Side-chain swaps in a minibinder against a plant ketoreductase domain protein

The target is a ketoreductase (KR) domain-containing protein from Mesangiospermae.

Target sequence: MRNMTSSGSSCRGIAAIVGVGPNLGRSIARKFAHEGYTVAILARDLGRLSRFADEIAREEKSQVFAIRIDCSDSRSVREAFEGVLSLGFVEVLVYNAYQPVSWQPTNFTEISFDSFQKSIAISSLGAFLCAQQVLSGMVERGKGTIIFTGCSASLNGIAGFSELCKN

Starting binder sequence: PTFFLIITIDGDNMYIEIVSDDDGKEKLLGEVKLKINKAKIEVNLAVALFYFAAGEGDEESLKEAMEKLRKEVQ

Predicted structure:
Amino acid sequence: MRNMTSSGSSCRGIAAIVGVGPNLGRSIARKFAHEGYTVAILARDLGRLSRFADEIAREEKSQVFAIRIDCSDSRSVREAFEGVLSLGFVEVLVYNAYQPVSWQPTNFTEISFDSFQKSIAISSLGAFLCAQQVLSGMVERGKGTIIFTGCSASLNGIAGFSELCKN
Amino acid sequence: PTFFLIITIDGDNMYIEIVSDDDGKEKLLGEVKLKINKAKIEVNLAVALFYFAAGEGDEESLKEAMEKLRKEVQ
């Protein structure tokens, strides 16, 4: 016996995608929208992000929300996820953010180790902070998936994501 | 290849997996199953080990990271 007044929880929860640019992150968001998730996409540039959200929502006939986030700032992460959690239960979190530091090929040997270490530390911190925002809710509900993408230049066309979204 | 760290919560269980994807061909590099506790340390360790190993760019480093994680959660 279904209750029409609370039908908002009848299908899928929220898929939150952190680090949505013009390529992989946007493709991931489109796939989750296609599978019936309410999608929250998060990035630093809200203007471009809002355009992506409108495009995906139109294409997939789904709800897509654009939320600003700075993964290097713990307050920004907390505030962004307060917004995401106000939409519903986060069933999936995809962390696809990469914070490149200044890296010049001509300066590789002198600057690269410090810049490389800083880039990895920033990526790990953002991943940690975002996962913390959703993990307790997932544990409490006994359901959830968190996916972190590795730092690779060849992230185009990852077919395995659709299988991870299985249903 | 692209590497992924995947954490799945299903009831009282947590699964931590590392997967590689090479042009649509997926390969499971390692998996750890543990009972849900409220400790955040196991997830934090998995994230730290994953990013360190992924920086090396090879599957063997990631397999070693999973083995280290498995020993720590037993």

All structures and binding outcomes here are computed predictions, not measurements.

Swapping binder Thr2 to Met gives a variant predicted to be indistinguishable from the parent, the best design so far. Thr2, in the first strand, only grazes target Ser152, whereas the longer, nonpolar Met rests against target Leu24. The new contact brings no evident benefit, and Thr2 stays.

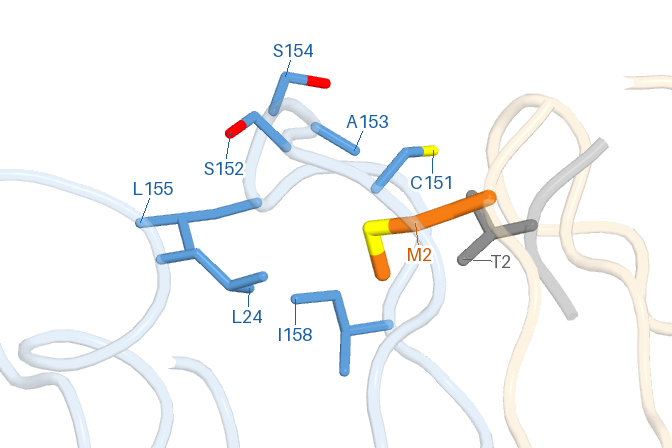
Binder Thr2 to Met near target Leu24 and Ser152, with the old side chain gray, the new one orange and target residues blue. Only one of the repeated predictions is pictured each time, with dashes for its possible hydrogen bonds; the description keeps to bonds found in a majority of the models.

For binder Ile36 to Met, the prediction is an equivalent binder. Both side chains reach from a loop to target Val139, so a flexible hydrophobic residue appears to serve as well as a branched one. Ile36 is retained.

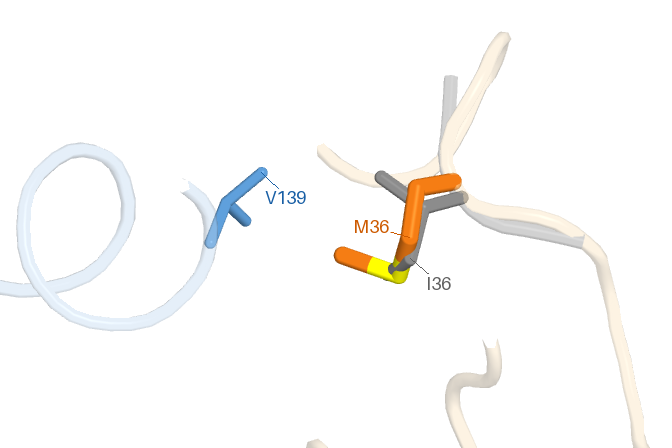
Binder Ile36 to Met beside target Val139.

Modelling places binder Ile9 to Gln below the parent. Ile9, in the first strand, lies against target Met138, Val139, Gly142 and Lys143 and forms a backbone hydrogen bond with Gly144. Gln keeps that bond but loses Met138 and Val139, the binder repositions, and binder Ile7 loses target Phe148. A polar amide probably suits this largely hydrophobic patch poorly, and the swap is dropped.

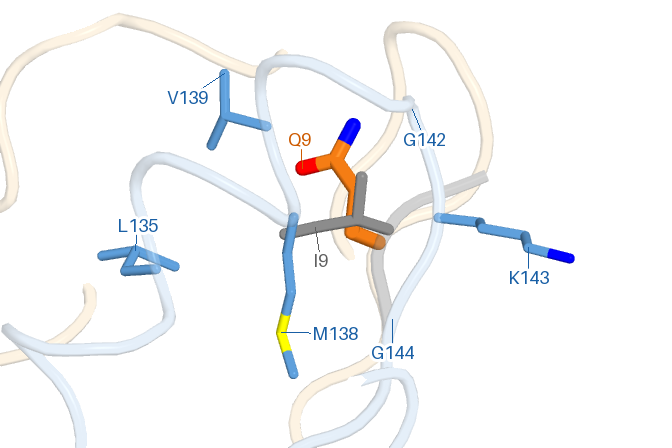
Binder Ile9 to Gln among target Leu135, Met138, Val139, Gly142, Lys143 and Gly144.

With binder Asp21 to Tyr, predicted affinity is neither gained nor lost. Asp21, in the second strand, brushes target Ile158, while the Tyr side chain lies against target Gly160. Glycine offers a ring little beyond backbone, which may be why the added bulk earns nothing. The parent is unchanged.

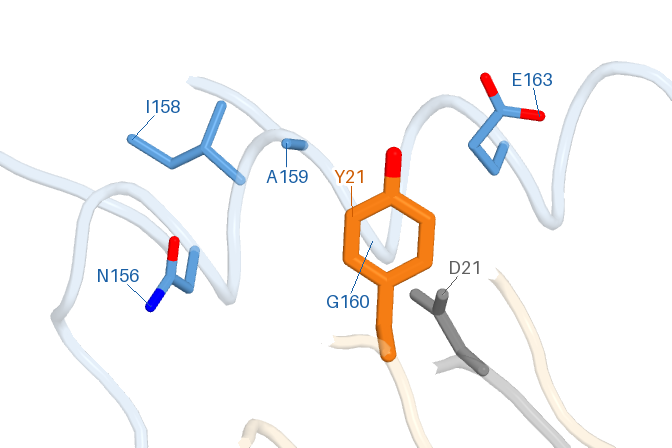
Binder Asp21 to Tyr near target Ile158 and Gly160.

The binder Glu42 to His variant is predicted to bind more tightly than the parent. Neither residue, in the first helix, holds a lasting contact with the target, so the contacts do not explain the gain. The swap removes a negative charge and could act indirectly, but that is conjecture. This variant becomes the parent.

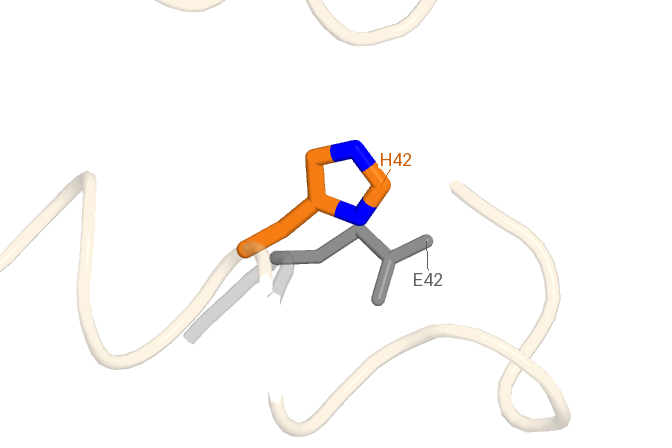
Binder Glu42 to His, with no target residue close enough to be drawn.

The computed verdict on binder Glu59 to Asp is an equivalent binder. The swap shortens an acidic side chain in the second helix while keeping its charge, and neither form engages the target consistently. Glu59 stays.

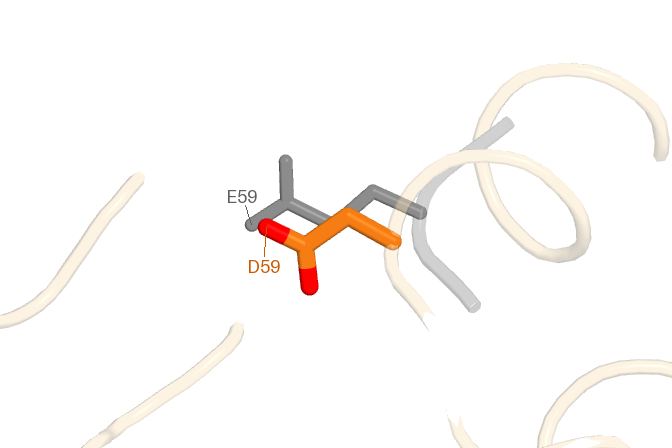
Binder Glu59 to Asp, with no target residue within drawing range.

Binder Ile41 to Val is modelled as level with the parent. This first-helix position has no persistent target contact with either residue, so trimming a methyl group appears to remove nothing from the present interface. Ile41 is kept.

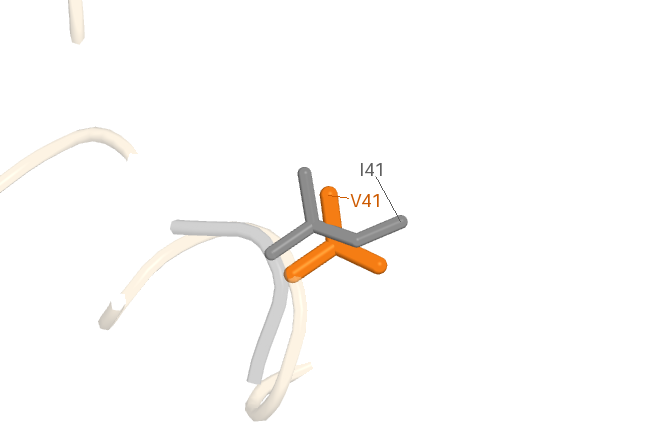
Binder Ile41 to Val, with no target residue near enough to show.

Binder Thr2 to Met, now made in the His42 parent, again leaves predicted affinity about the same. In this parent, Thr2 lies against target Ser152 and hydrogen-bonds to it. Met gives up both interactions for a glancing contact with target Leu24, which suggests that the hydrogen bond contributes little. The swap is not adopted.

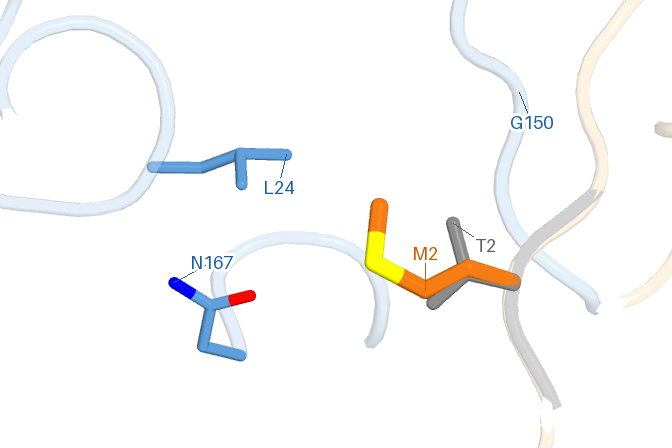
Binder Thr2 to Met near target Leu24 and Gly150, with the old binder laid onto the new pose.

Swapping binder Ile7 to Arg is predicted to loosen binding. Ile7, in the first strand, forms a backbone hydrogen bond with target Ile146 and sets its side chain against target Phe148. Arg keeps both and adds side-chain contact with Ile146, but the binder moves and its Val43 parts from target Leu135. The likely cost is a long, charged group in hydrophobic surroundings, which the extra contact does not offset. Ile7 stays.

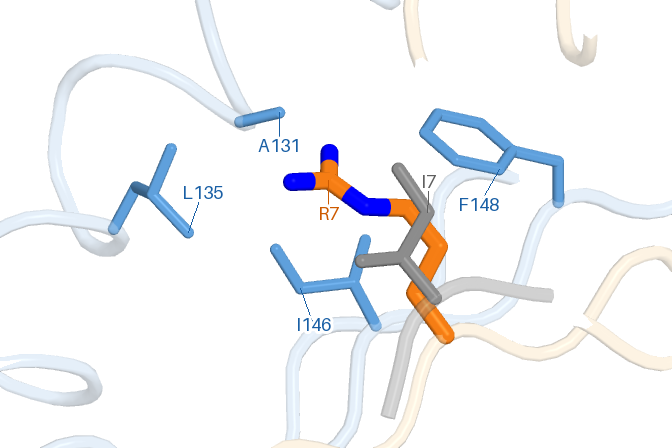
Binder Ile7 to Arg among target Ala131, Leu135, Ile146 and Phe148.

For binder Lys40 to Tyr, the modelled result is an equivalent binder. Lys40, in the loop before the first helix, rests on target Leu135, and Tyr extends the contact to Ser136 and Val139 of the same target helix. The wider footprint brings no clear gain, perhaps because the aliphatic part of Lys already covers the useful surface. Lys40 is retained.

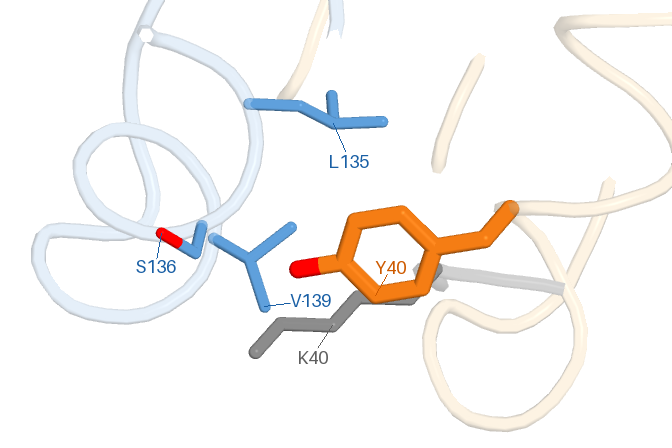
Binder Lys40 to Tyr beside target Leu135, Ser136 and Val139.

The calculation puts binder Pro1 to Thr on a par with the parent. Pro1 makes only faint contact with target Ser152, whereas Thr forms a hydrogen bond to it that involves the backbone. A bond at a chain end, where fraying and competition from water are common, may be worth little. The parent stands.

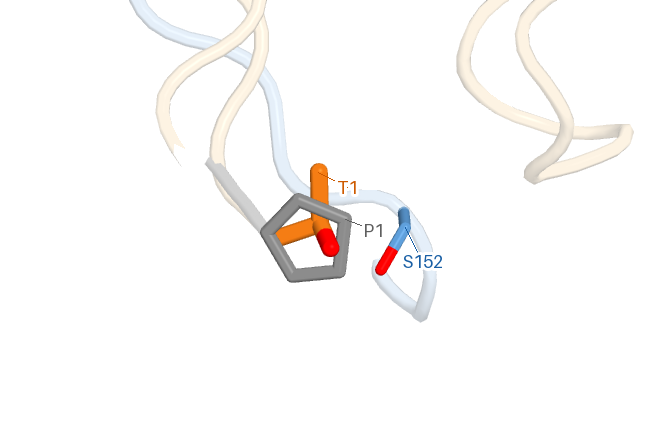
Binder Pro1 to Thr beside target Ser152.

As a result of binder Tyr51 to Asp, predicted affinity falls. Tyr51 projects from the first helix onto target Tyr95, Ser123, Ser124, Ala127 and Phe148. Asp replaces this broad contact with a hydrogen bond to Ser124, and binder Ile7 also loses target Phe148. A small carboxylate cannot cover the surface that the ring does and is costly to withdraw from water, which probably accounts for the loss. Tyr51 stays.

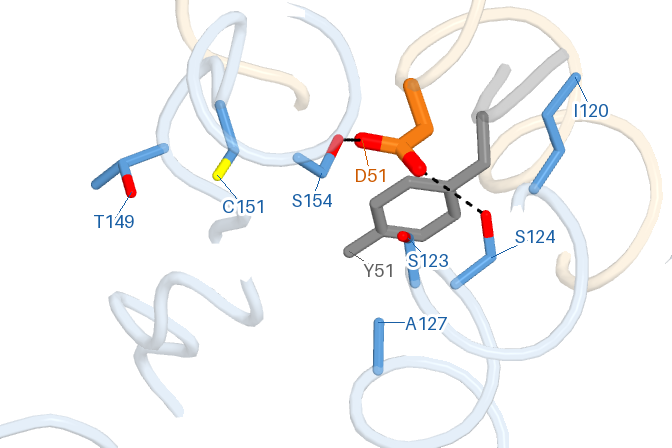
Binder Tyr51 to Asp near target Ser123, Ser124 and Ala127.

The binder Ile9 to Val variant is expected to bind about as tightly as the parent. Val loses target Val139 but keeps Met138, Gly142, Lys143 and the backbone bond to Gly144. Set beside the Gln result, this suggests that nonpolar character and contact with Met138 matter more here than reaching Val139. With no gain, Ile9 is kept.

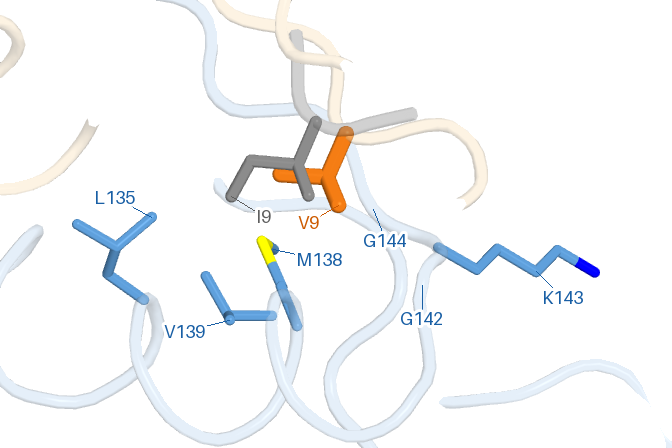
Binder Ile9 to Val among target Met138, Val139, Gly142, Lys143 and Gly144.

The prediction for binder Thr2 to Leu is an equivalent binder. Leu gives up the contact and hydrogen bond with target Ser152 and only skims target Leu24 and Gly150. As with Met, the position seems indifferent to a larger hydrophobic residue, and Thr2 remains.

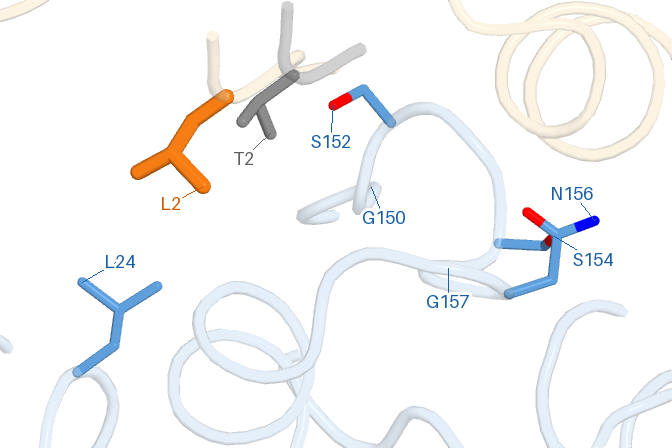
Binder Thr2 to Leu near target Leu24, Gly150 and Ser152.

Modelling ranks binder Glu26 to Asp level with the parent. Glu26, in the third strand, has marginal contact with target Ala159 and Gly160, and the shorter Asp grazes only Gly160. The charge is preserved and there is apparently little contact to lose. Glu26 stays.

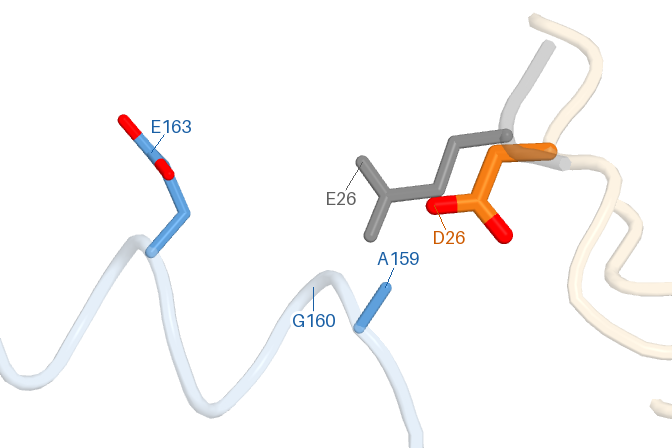
Binder Glu26 to Asp near target Ala159 and Gly160.

With binder Phe52 to Tyr, computed affinity is essentially unchanged. Phe52, in the first helix, lies against target Phe116, while Tyr instead meets target Trp103, Phe108 and Ile111. Both rings find hydrophobic partners, so one set of contacts may simply compensate for the other. Phe52 is retained.

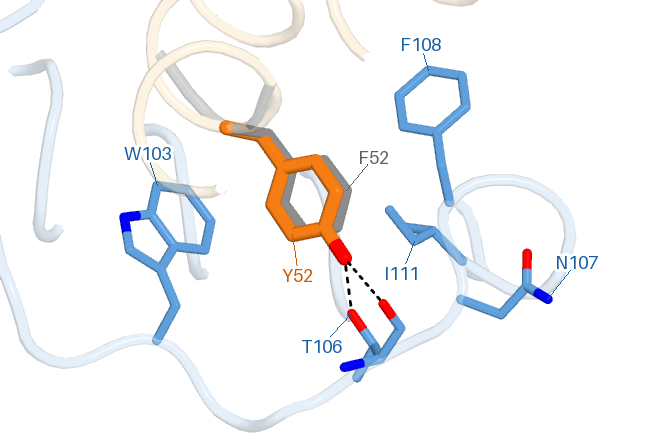
Binder Phe52 to Tyr near target Trp103, Phe108 and Ile111, with the old binder laid onto the new pose.

Swapping binder Glu56 to Leu is predicted to tighten binding. Glu56, in the loop after the first helix, has no stable target contact, whereas Leu settles against target Gly150 and the binder seats differently. Binder Ile9 and Ile41 gain target Leu135, and binder Lys38 gains target Val139. In exchange, binder Val43, Asn44 and Val47 release target Leu135, Phe128 and Phe148, respectively. A nonpolar side chain plausibly lies against glycine more readily than a carboxylate does, though the gain may owe as much to the rearrangement. This variant becomes the parent.

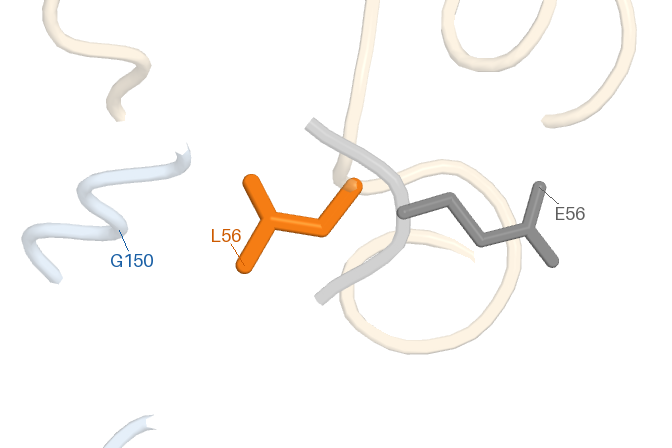
Binder Glu56 to Leu beside target Gly150, with the old binder laid onto the new pose.

For binder Leu45 to His, the predicted verdict is an impaired binder. In the Leu56 parent, Leu45 of the first helix nestles among target Phe128, Ala131, Leu135 and Phe148, but His holds none of these contacts. The binder moves again, and the contacts just gained by its Ile9, Lys38 and Ile41 disappear. Binder Val43 returns to target Leu135, and binder Val47 and Phe50 meet target Phe148. The polar imidazole seems a poor match for this hydrophobic cluster, so that the helix falls back toward its earlier seating. Leu45 stays.

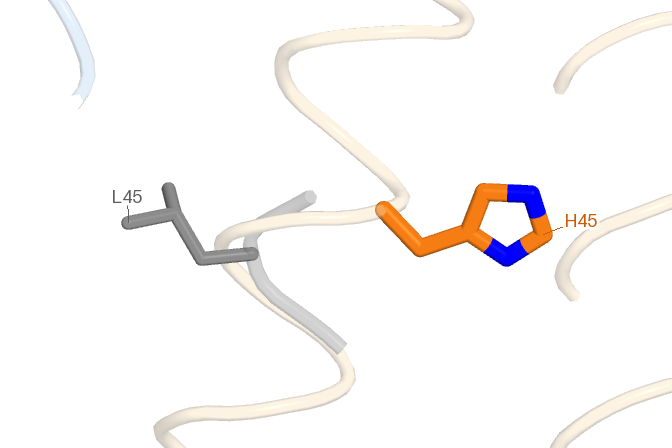
Binder Leu45 to His, with the old binder laid onto the new pose and no target residue close enough to be drawn.

The best design overall carries Glu42 to His and Glu56 to Leu. It is predicted to bind far better than the starting design, and its interface is modelled with confidence.

Final binder sequence: PTFFLIITIDGDNMYIEIVSDDDGKEKLLGEVKLKINKAKIHVNLAVALFYFAAGLGDEESLKEAMEKLRKEVQ

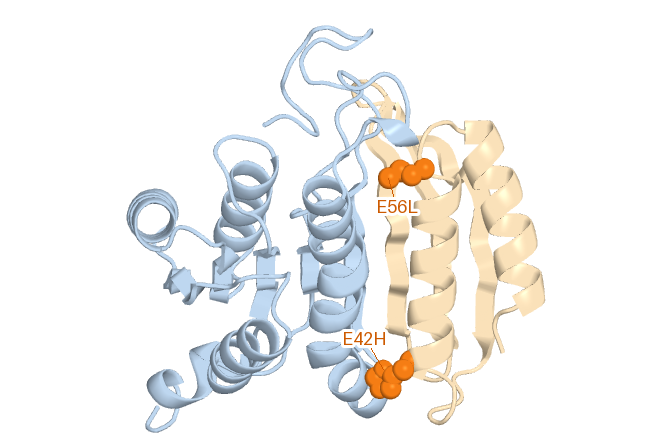
The final complex, with the target pale blue, the binder pale orange and the side chains that differ from the start as orange spheres.

The predictions favor a binder that pairs a strand with the target and covers the adjoining hydrophobic surface. Binder Phe3, Leu5, Ile7, Ile9 and Gly11 form backbone hydrogen bonds with target Gly150, Phe148, Ile146, Gly144 and Gly142, respectively. Nonpolar side chains line this strand, with Leu5 and Ile7 on target Phe148 and either Ile or Val at position 9 against target Met138. From the first helix, binder Leu45 and Leu49 cover target Phe128 and Phe148, and Ile41 meets target Leu135 and Val139. Binder Phe52 and Leu56 lie over target Gly150. His is favored over Glu at binder position 42, for reasons the contacts do not reveal.

The swaps to avoid, on these predictions, put polar or charged groups into hydrophobic contacts: Arg at binder position 7, Gln at 9, His at 45 and Asp at 51, although Tyr51 was tested only before the binder reseated and is not among the final contacts. Added bulk or hydrogen bonds at binder positions 1, 2, 21 and 40 bring no clear predicted benefit.